The target is a RidA family protein from Streptomyces.

Target sequence: MPSTLGRVRSVGRGFRAEVVSGHTRTLYCSGQTAMDAEGKPQHEGDMAAQLALSLDNLEAVLGEAGMSLANLVRLNVYTTDVDRLFPHYGVLAARLGAAGVAPATTMLGVARLAVPGQLVELEGTAVA

Starting nanobody, numbered sequentially like the target: EVQLVESGGGLVQAGGSLRLSCVASGITIRNRYLAWYRQPPGNERDWVATITPDKLQYADSVKGRFTVSRDNAKNTLYLQMNSLEPEDTATYYCWDFFTEIWGQGTLVTVSS

Co-folded model of the target and the binder:
Amino acid sequence: MPSTLGRVRSVGRGFRAEVVSGHTRTLYCSGQTAMDAEGKPQHEGDMAAQLALSLDNLEAVLGEAGMSLANLVRLNVYTTDVDRLFPHYGVLAARLGAAGVAPATTMLGVARLAVPGQLVELEGTAVA
Amino acid sequence: EVQLVESGGGLVQAGGSLRLSCVASGITIRNRYLAWYRQPPGNERDWVATITPDKLQYADSVKGRFTVSRDNAKNTLYLQMNSLEPEDTATYYCWDFFTEIWGQGTLVTVSS
């Protein structure tokens, strides 16, 4: 059965939006932080390393559902320090771009994340 | 349609200078969060510099040598690169945070 996933991107007033159609599955990912496979926090104090591992963990969650980064349509980024994260965010965006995807994204500063020592958390939504 | 177009790259001897330009269309760069990144051959894309309405930030490897600025009248982001080293060889990209759009890149080669 042919299925055509439609992804129509727009940039209105300097902000990105995306209309998604033709998908039959939606994956809502729990937030991913810099945890190892046993749930132990890693890279305390290191925003860049925490961001990289959080994205690796998000990619792993996508893989368990038979998806990849290319299936992301929405990304929420939560951080305890927006100014510290901002220099590293473009590396995340480039990694997503290499996968052929630019999900609609919101970045917010929060007072803290649930696990002490975690500086960034990624919440993804994906479709197929 | 939003576009960012980099230019000004080229071959330069170590110790030399270059100024890169990133011309924006479809957005006004006034008050935007903009950045320069670079991708050395065979490596991942690295952050170089960020300009926001309030501040300038630089990677440690370029502090004191590179200066980011914007010209609102020309809708252009600049990267002035001084005291260039062979390690600065890379394709340089400009990037807009809110649209997450990248330019196509401009190659800088620094010869020893």
């Amino acid at each position: 059965m042919p299925s055509t996933l439609g992804r129509v991107r727009s940039v209105g007033r300097g902000f990105r939006a995306e209309v998604v159609s033709g998908h039959t599955r939606t994956l809502y990912c729990s937030g991913q932080t810099a945890m190892d496979a046993e749930g132990k926090p890693q890279h305390e104090g290191d925003m860049a390393a925490q961001l990289a591992l959080s994205l690796d963990n998000l990619e792993a969650v996508l893989g368990e559902a038979g998806m990849s980064l290319a299936n992301l349509v929405r990304l929420n980024v939560y951080t305890t320090d927006v100014d510290r994260l901002f220099p590293h965010y473009g590396v995340l965006a480039a990694r997503l771009g290499a996968a052929g995807v630019a999900p609609a994204t919101t970045m917010l500063g929060v007072a803290r994340l649930a696990v002490p020592g975690q500086l960034v958390e990624l919440e993804g939504t994906a479709v197929a | 349609e939003v576009q960012l177009v980099e230019s000004g790259g080229g071959l330069v001897q170590a110790g030399g200078s270059l100024r890169l330009s990133c011309v924006a269309s479809g957005i006004t760069i006034r008050n935007r969060y903009l950045a320069w990144y670079r991708q050395p051959p065979g490596n991942e894309r690295d952050w170089v510099a960020t300009i926001t309405p309030d501040k300038l930030q630089y990677a440690d490897s370029v502090k004191g040598r590179f200066t980011v600025s914007r010209d609102n009248a020309k809708n252009t982001l600049y990267l002035q690169m001084n005291s260039l080293e062979p390690e600065d060889t890379a394709t340089y990209y400009c990037w807009d945070f809110f649209t997450e759009i990248w330019g196509q890149g401009t190659l800088v080669t620094v010869s020893s």

All structures and binding changes here are computed predictions, not observations.

## Tryptophan 95

What does W95N do to the nanobody? It is predicted to diminish binding. This CDR3 tryptophan lies against the target's helical residues F86, Y89, G90 and A93, a surface that small, polar asparagine probably cannot cover. The variant has no reliable pose.

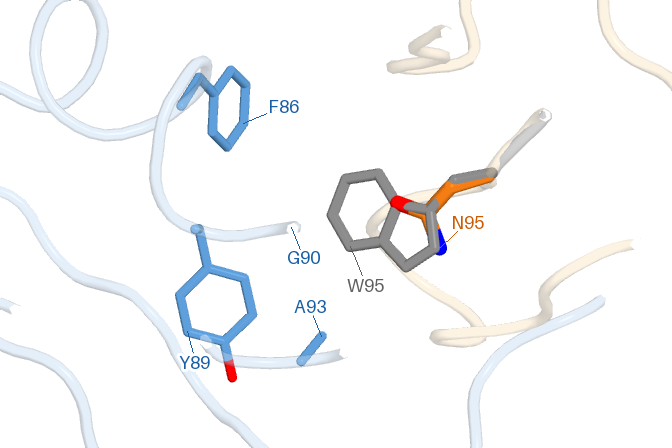
W95N beside target F86, Y89, G90 and A93, with the old side chain gray, the new one orange and the target blue. These views use one predicted model apiece and draw its polar contacts as dashes; some don't hold up in repeat predictions, and the text doesn't count them.

## Alanine and two positive charges

How does Y33A/F97R/T99K fare? It is a poorer predicted binder, with an uncertain placement. Binder Y33 and F97 both rest on target F86, and T99 on target G14. Trading rings for alanine and arginine plausibly costs nonpolar contact, though no single swap can be blamed.

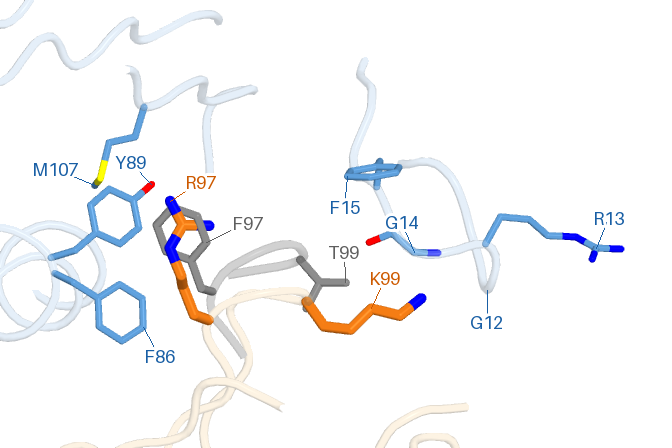
F97R and T99K with target G14, F86, Y89 and M107.

## Isoleucine 101

Does I101V matter? Predicted binding is about the same. Neither side chain keeps steady contact with the target, and the starting design stays.

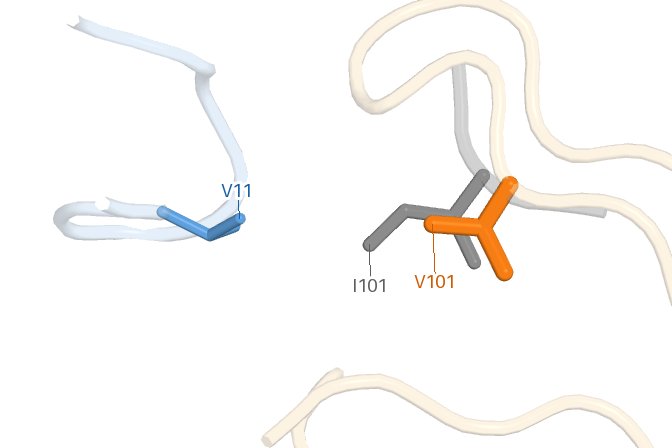
I101V with target V11.

## An amide at 100

What about E100Q? It is predicted to boost binding, and becomes the best design so far. The glutamate forms a salt bridge with target R16 and hydrogen bonds to target Y89 and T105, while glutamine only grazes Y89, A93, A102 and T105. The contacts don't explain the gain, but a charge may be costly to bury in these fairly nonpolar surroundings.

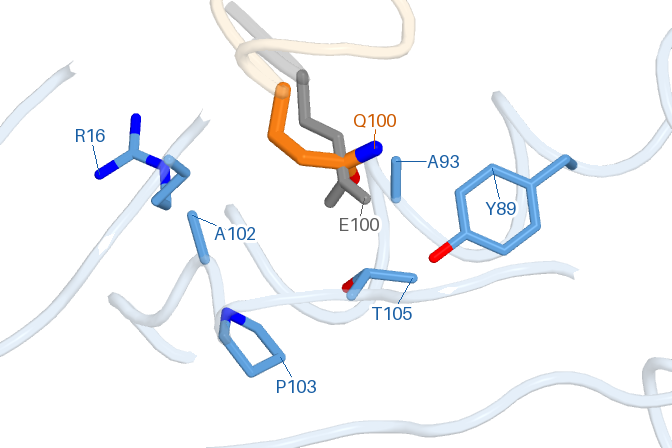
E100Q among target R16, Y89, A93, A102 and T105.

## Positions 27, 99 and 100

Does I27L/T99E/Q100Y improve on that? It is expected to be a much weaker binder. Before the swaps, binder I27 brushes target G14, while T99 touches target V11 and G14 and hydrogen bonds through its backbone to R16. The variant adds charge and bulk at neighboring CDR3 positions, but its pose is too uncertain to show a cause.

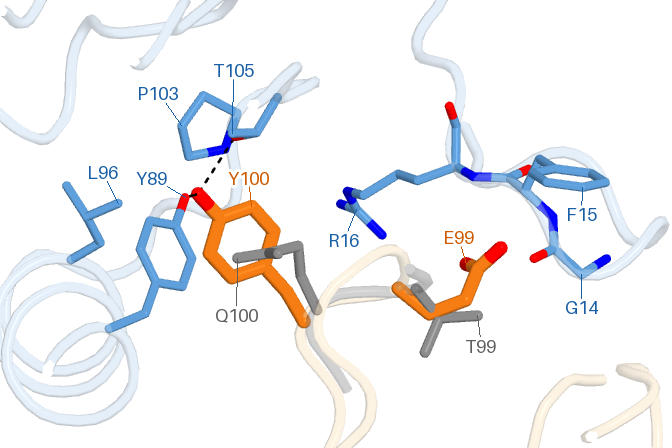
Q100Y and T99E near target F15, R16, Y89 and T105.

## Positions 50, 99 and 100

And T50I/T99E/Q100Y? It is far inferior by the score, again without a dependable pose. Binder T50, in CDR2, sits against target F86. Isoleucine could suit that ring, but the accompanying swaps obscure its effect.

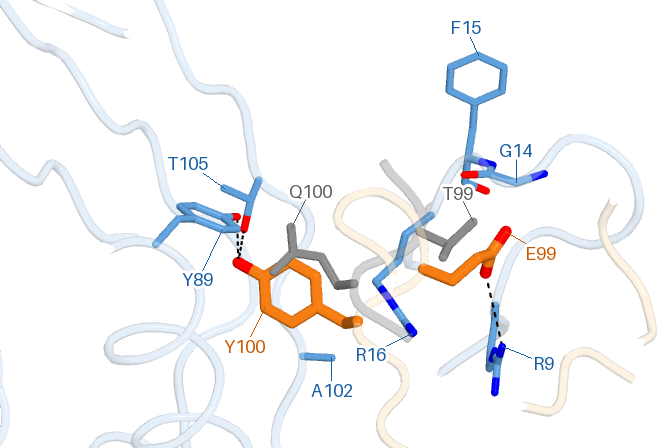
T99E and Q100Y with target G14, R16, Y89 and T105.

## Three neighbors in CDR3

What happens with F98L/T99E/Q100Y? Predicted binding diminishes sharply. The swaps remove the binder ring that meets target F15, and the model cannot place the variant with confidence. The shared T99E/Q100Y pair seems poorly tolerated in this background.

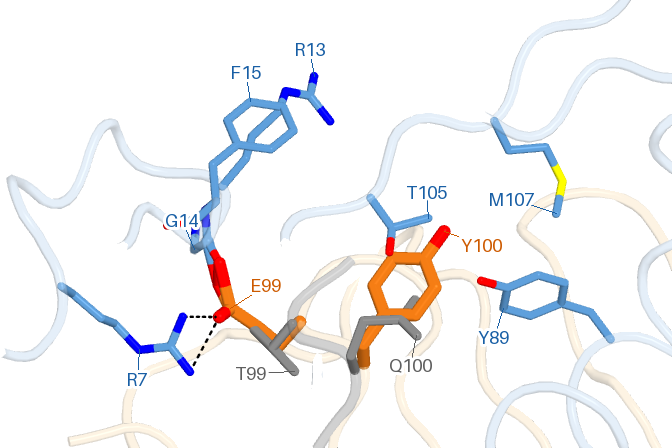
Q100Y and T99E alongside target G14, F15, Y89 and T105.

## Across CDR1 and CDR2

How does I27S/Y33I/K55H compare? It is a poorer predicted binder, and its pose is unresolved. Binder K55 forms a salt bridge with target D83, which mostly neutral histidine is unlikely to maintain. That is a plausible cost, although the CDR1 swaps near target G14 and F86 may contribute.

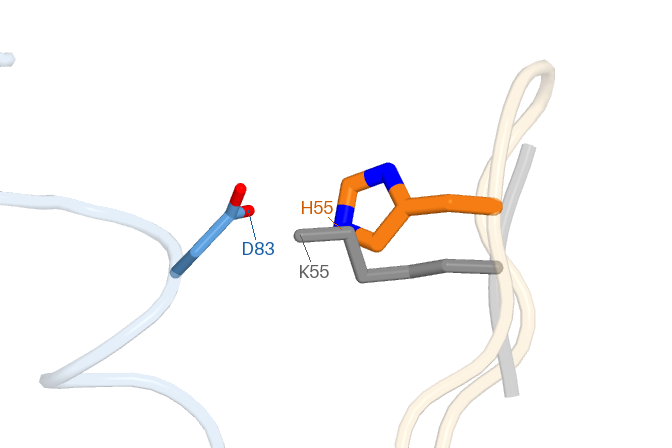
K55H next to target D83.

## One swap in each loop

What follows from R32E/Q57N/F97S? A much weaker binder is expected, with no trustworthy pose. Binder R32 donates a hydrogen bond to the backbone of target G14, which a glutamate side chain cannot do. Serine also offers little to replace F97's contact with target F86, Y89 and M107, while Q57 only skims target D83 and P87 to begin with.

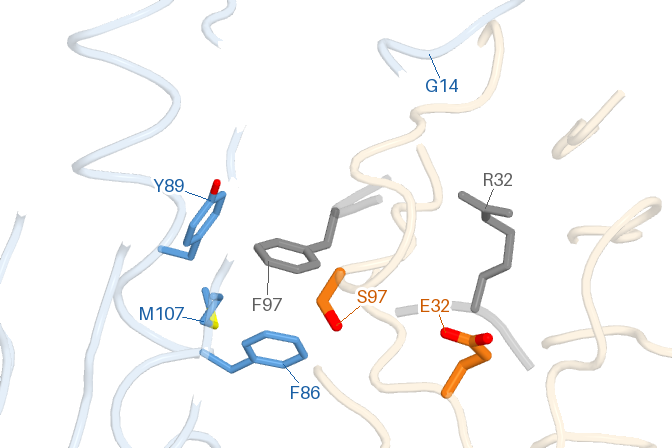
F97S and R32E with target G14, F86, Y89 and M107.

## Phenylalanine 98

What does F98L do alone? It is predicted to diminish binding. Leucine still meets target F15, but binder Y37 loses its hydrogen bond to the target's P87 backbone, and binder W95 loses contact with target F86. The smaller side chain may change how this design sits.

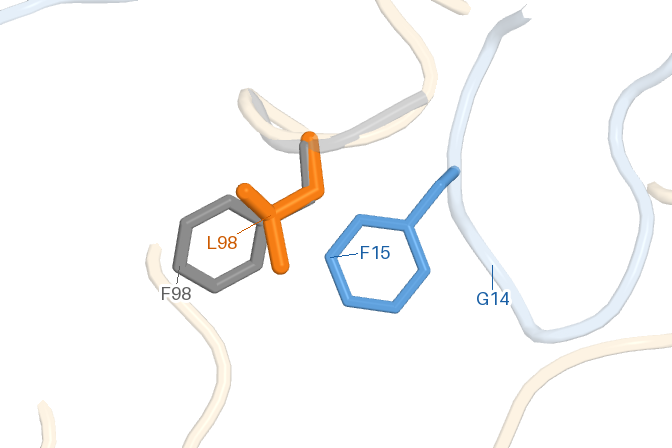
F98L beside target G14 and F15.

## Positions 27, 33 and 99

Where does I27L/Y33I/T99E land? It is superior by the score and, with Q100 retained, becomes the best design so far. Binder I33 takes over the contact with target F86, and L27 makes no lasting contact. E99 gives up threonine's contacts with target V11 and R16, but lies against G14 and F15 and hydrogen bonds to the F15 backbone.

Binder F97 and Q100 also settle against target T105. Y37 and W95 lose the same contacts as with F98L, so those losses need not be harmful. No one swap can take the credit.

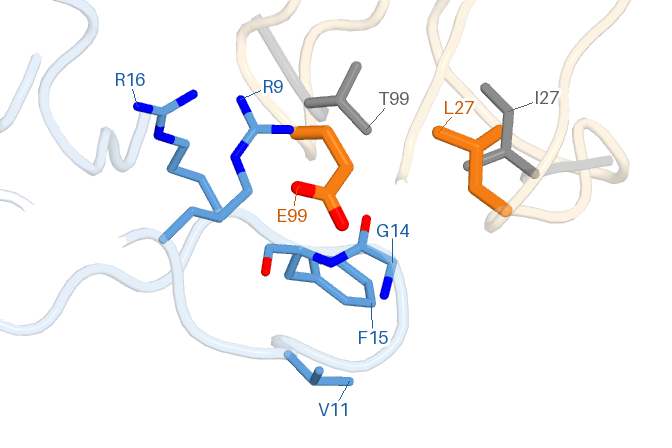
T99E and I27L with target V11, G14, F15 and R16.

## Three original residues

What if I33Y/E99T/Q100E restores three starting residues? The result is a far poorer predicted binder. Y33 touches target F86, T99 regains its backbone bond to target R16, and E100 recovers its salt bridge to R16. Meanwhile, binder F97 loses target T105, and binder F98 loses a backbone hydrogen bond with R16. An attractive salt bridge does not guarantee a better prediction.

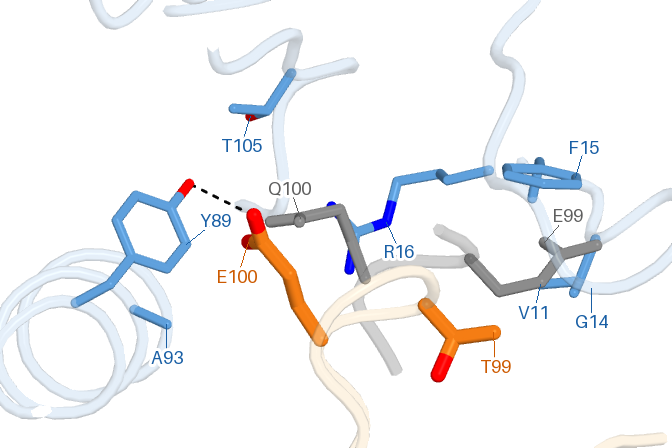
E99T and Q100E near target G14, F15, R16 and Y89.

## Moving the rings in CDR3

How does F97I/F98L/Q100Y perform? It is predicted to boost binding, and all three swaps join the best design so far. Where glutamine rested only on target T105, Y100 nestles among Y89, A93, L96, A102, P103 and T105. It hydrogen bonds to Y89 and T105, and through its backbone to R16. Tyrosine suits such a pocket, offering a broad ring with a polar tip.

Binder I97 now meets target F86 instead of Y89, T105 and M107, and L98 shifts from target F15 to M107. Binder R32 adds contacts with target R13 and F15. The earlier Y100 variants all kept Y33 and F97, so smaller neighbors may let the tyrosine fit, though that is an inference.

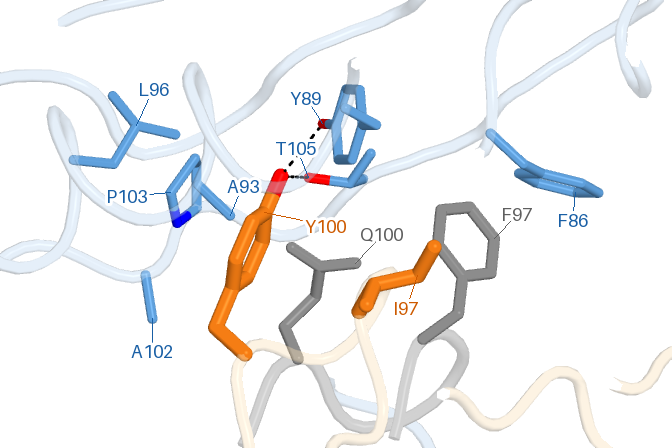
Q100Y and F97I among target F86, Y89, A93, L96, P103 and T105.

## Positions 27, 32 and 100

What is the effect of L27I/R32H/Y100E? This variant is expected to bind much more weakly, and its placement is unclear. Glutamate replaces the pocket-filling ring with a charge, and histidine lacks arginine's reach toward the backbone of target R13 and G14. Either could matter more than binder position 27, which only brushes that loop.

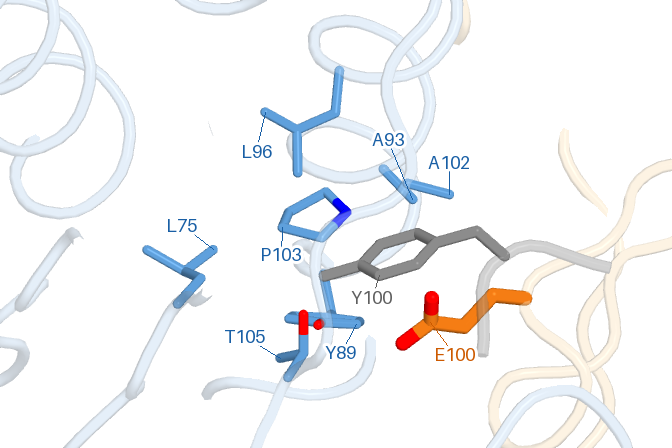
Y100E with target Y89, A93, L96, A102, P103 and T105.

## Serine, aspartate and arginine

How about G26S/I33D/I97R? It is far inferior by the score, with no convincing pose. Both binder isoleucines rest on target F86, so putting charges against that ring is a likely penalty. Binder G26 lightly touches target V11, R13 and G14, and serine's share of the loss is unknown.

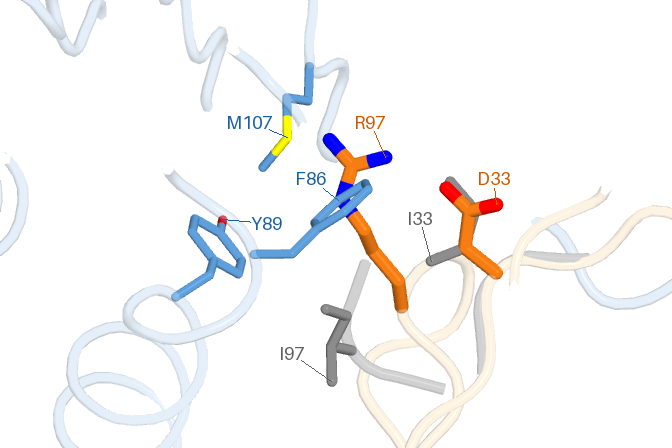
I97R and I33D with target F86, Y89 and M107, the variant laid onto the earlier design's pose.

## Isoleucine 33

What does I33Y do by itself? It gives a poorer predicted binder, so isoleucine stays. Both residues touch target F86, leaving the difference unexplained by contacts. The compact side chain may simply fit this design better.

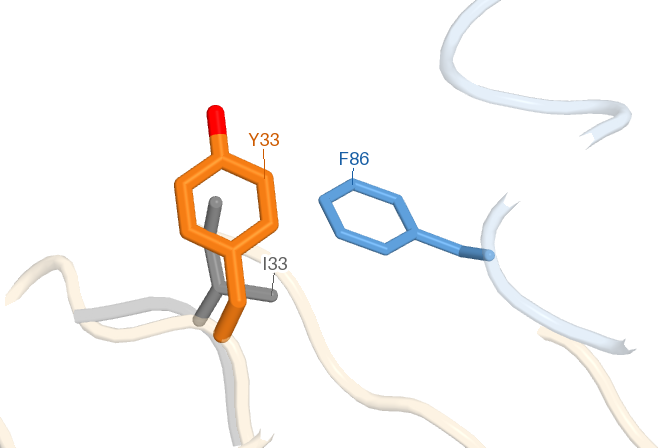
I33Y beside target F86.

## What the target wants

The best design overall carries I27L/Y33I/F97I/F98L/T99E/E100Y relative to the start. It is a far better predicted binder, with a confidently modelled interface.

Final sequence: EVQLVESGGGLVQAGGSLRLSCVASGLTIRNRILAWYRQPPGNERDWVATITPDKLQYADSVKGRFTVSRDNAKNTLYLQMNSLEPEDTATYYCWDILEYIWGQGTLVTVSS

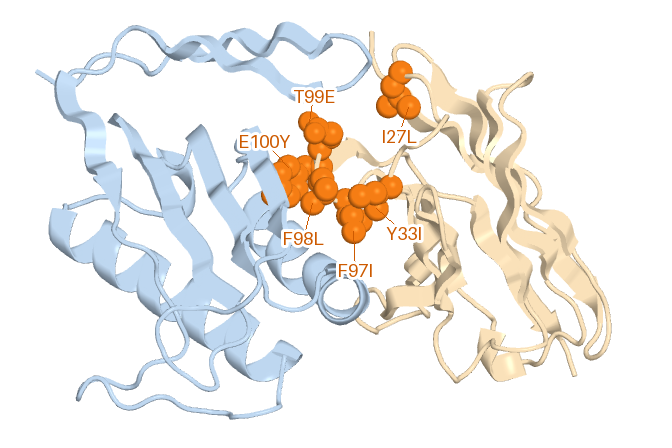
The final complex, with the target pale blue, the binder pale orange and side chains that differ from the start as orange spheres.

The predictions favor nonpolar cover for the target's helical face: binder I33 and I97 on F86, and a large ring, W95, over G90 and A93. They favor tyrosine at binder position 100, in the pocket around target Y89 and T105, but only in combination with I33, I97 and L98 among the variants tried. L98, unfavorable alone, meets target M107 in that setting.

Around this core, the favored design keeps binder R32 bonding to the backbone of target R13 and G14, E99 against target F15 and R16, and K55 paired with target D83. These positions were only changed in groups, so their individual value is less certain.

The predictions argue against charges facing target F86, a small polar residue at binder position 95, and glutamate at binder position 100, even when it forms a salt bridge.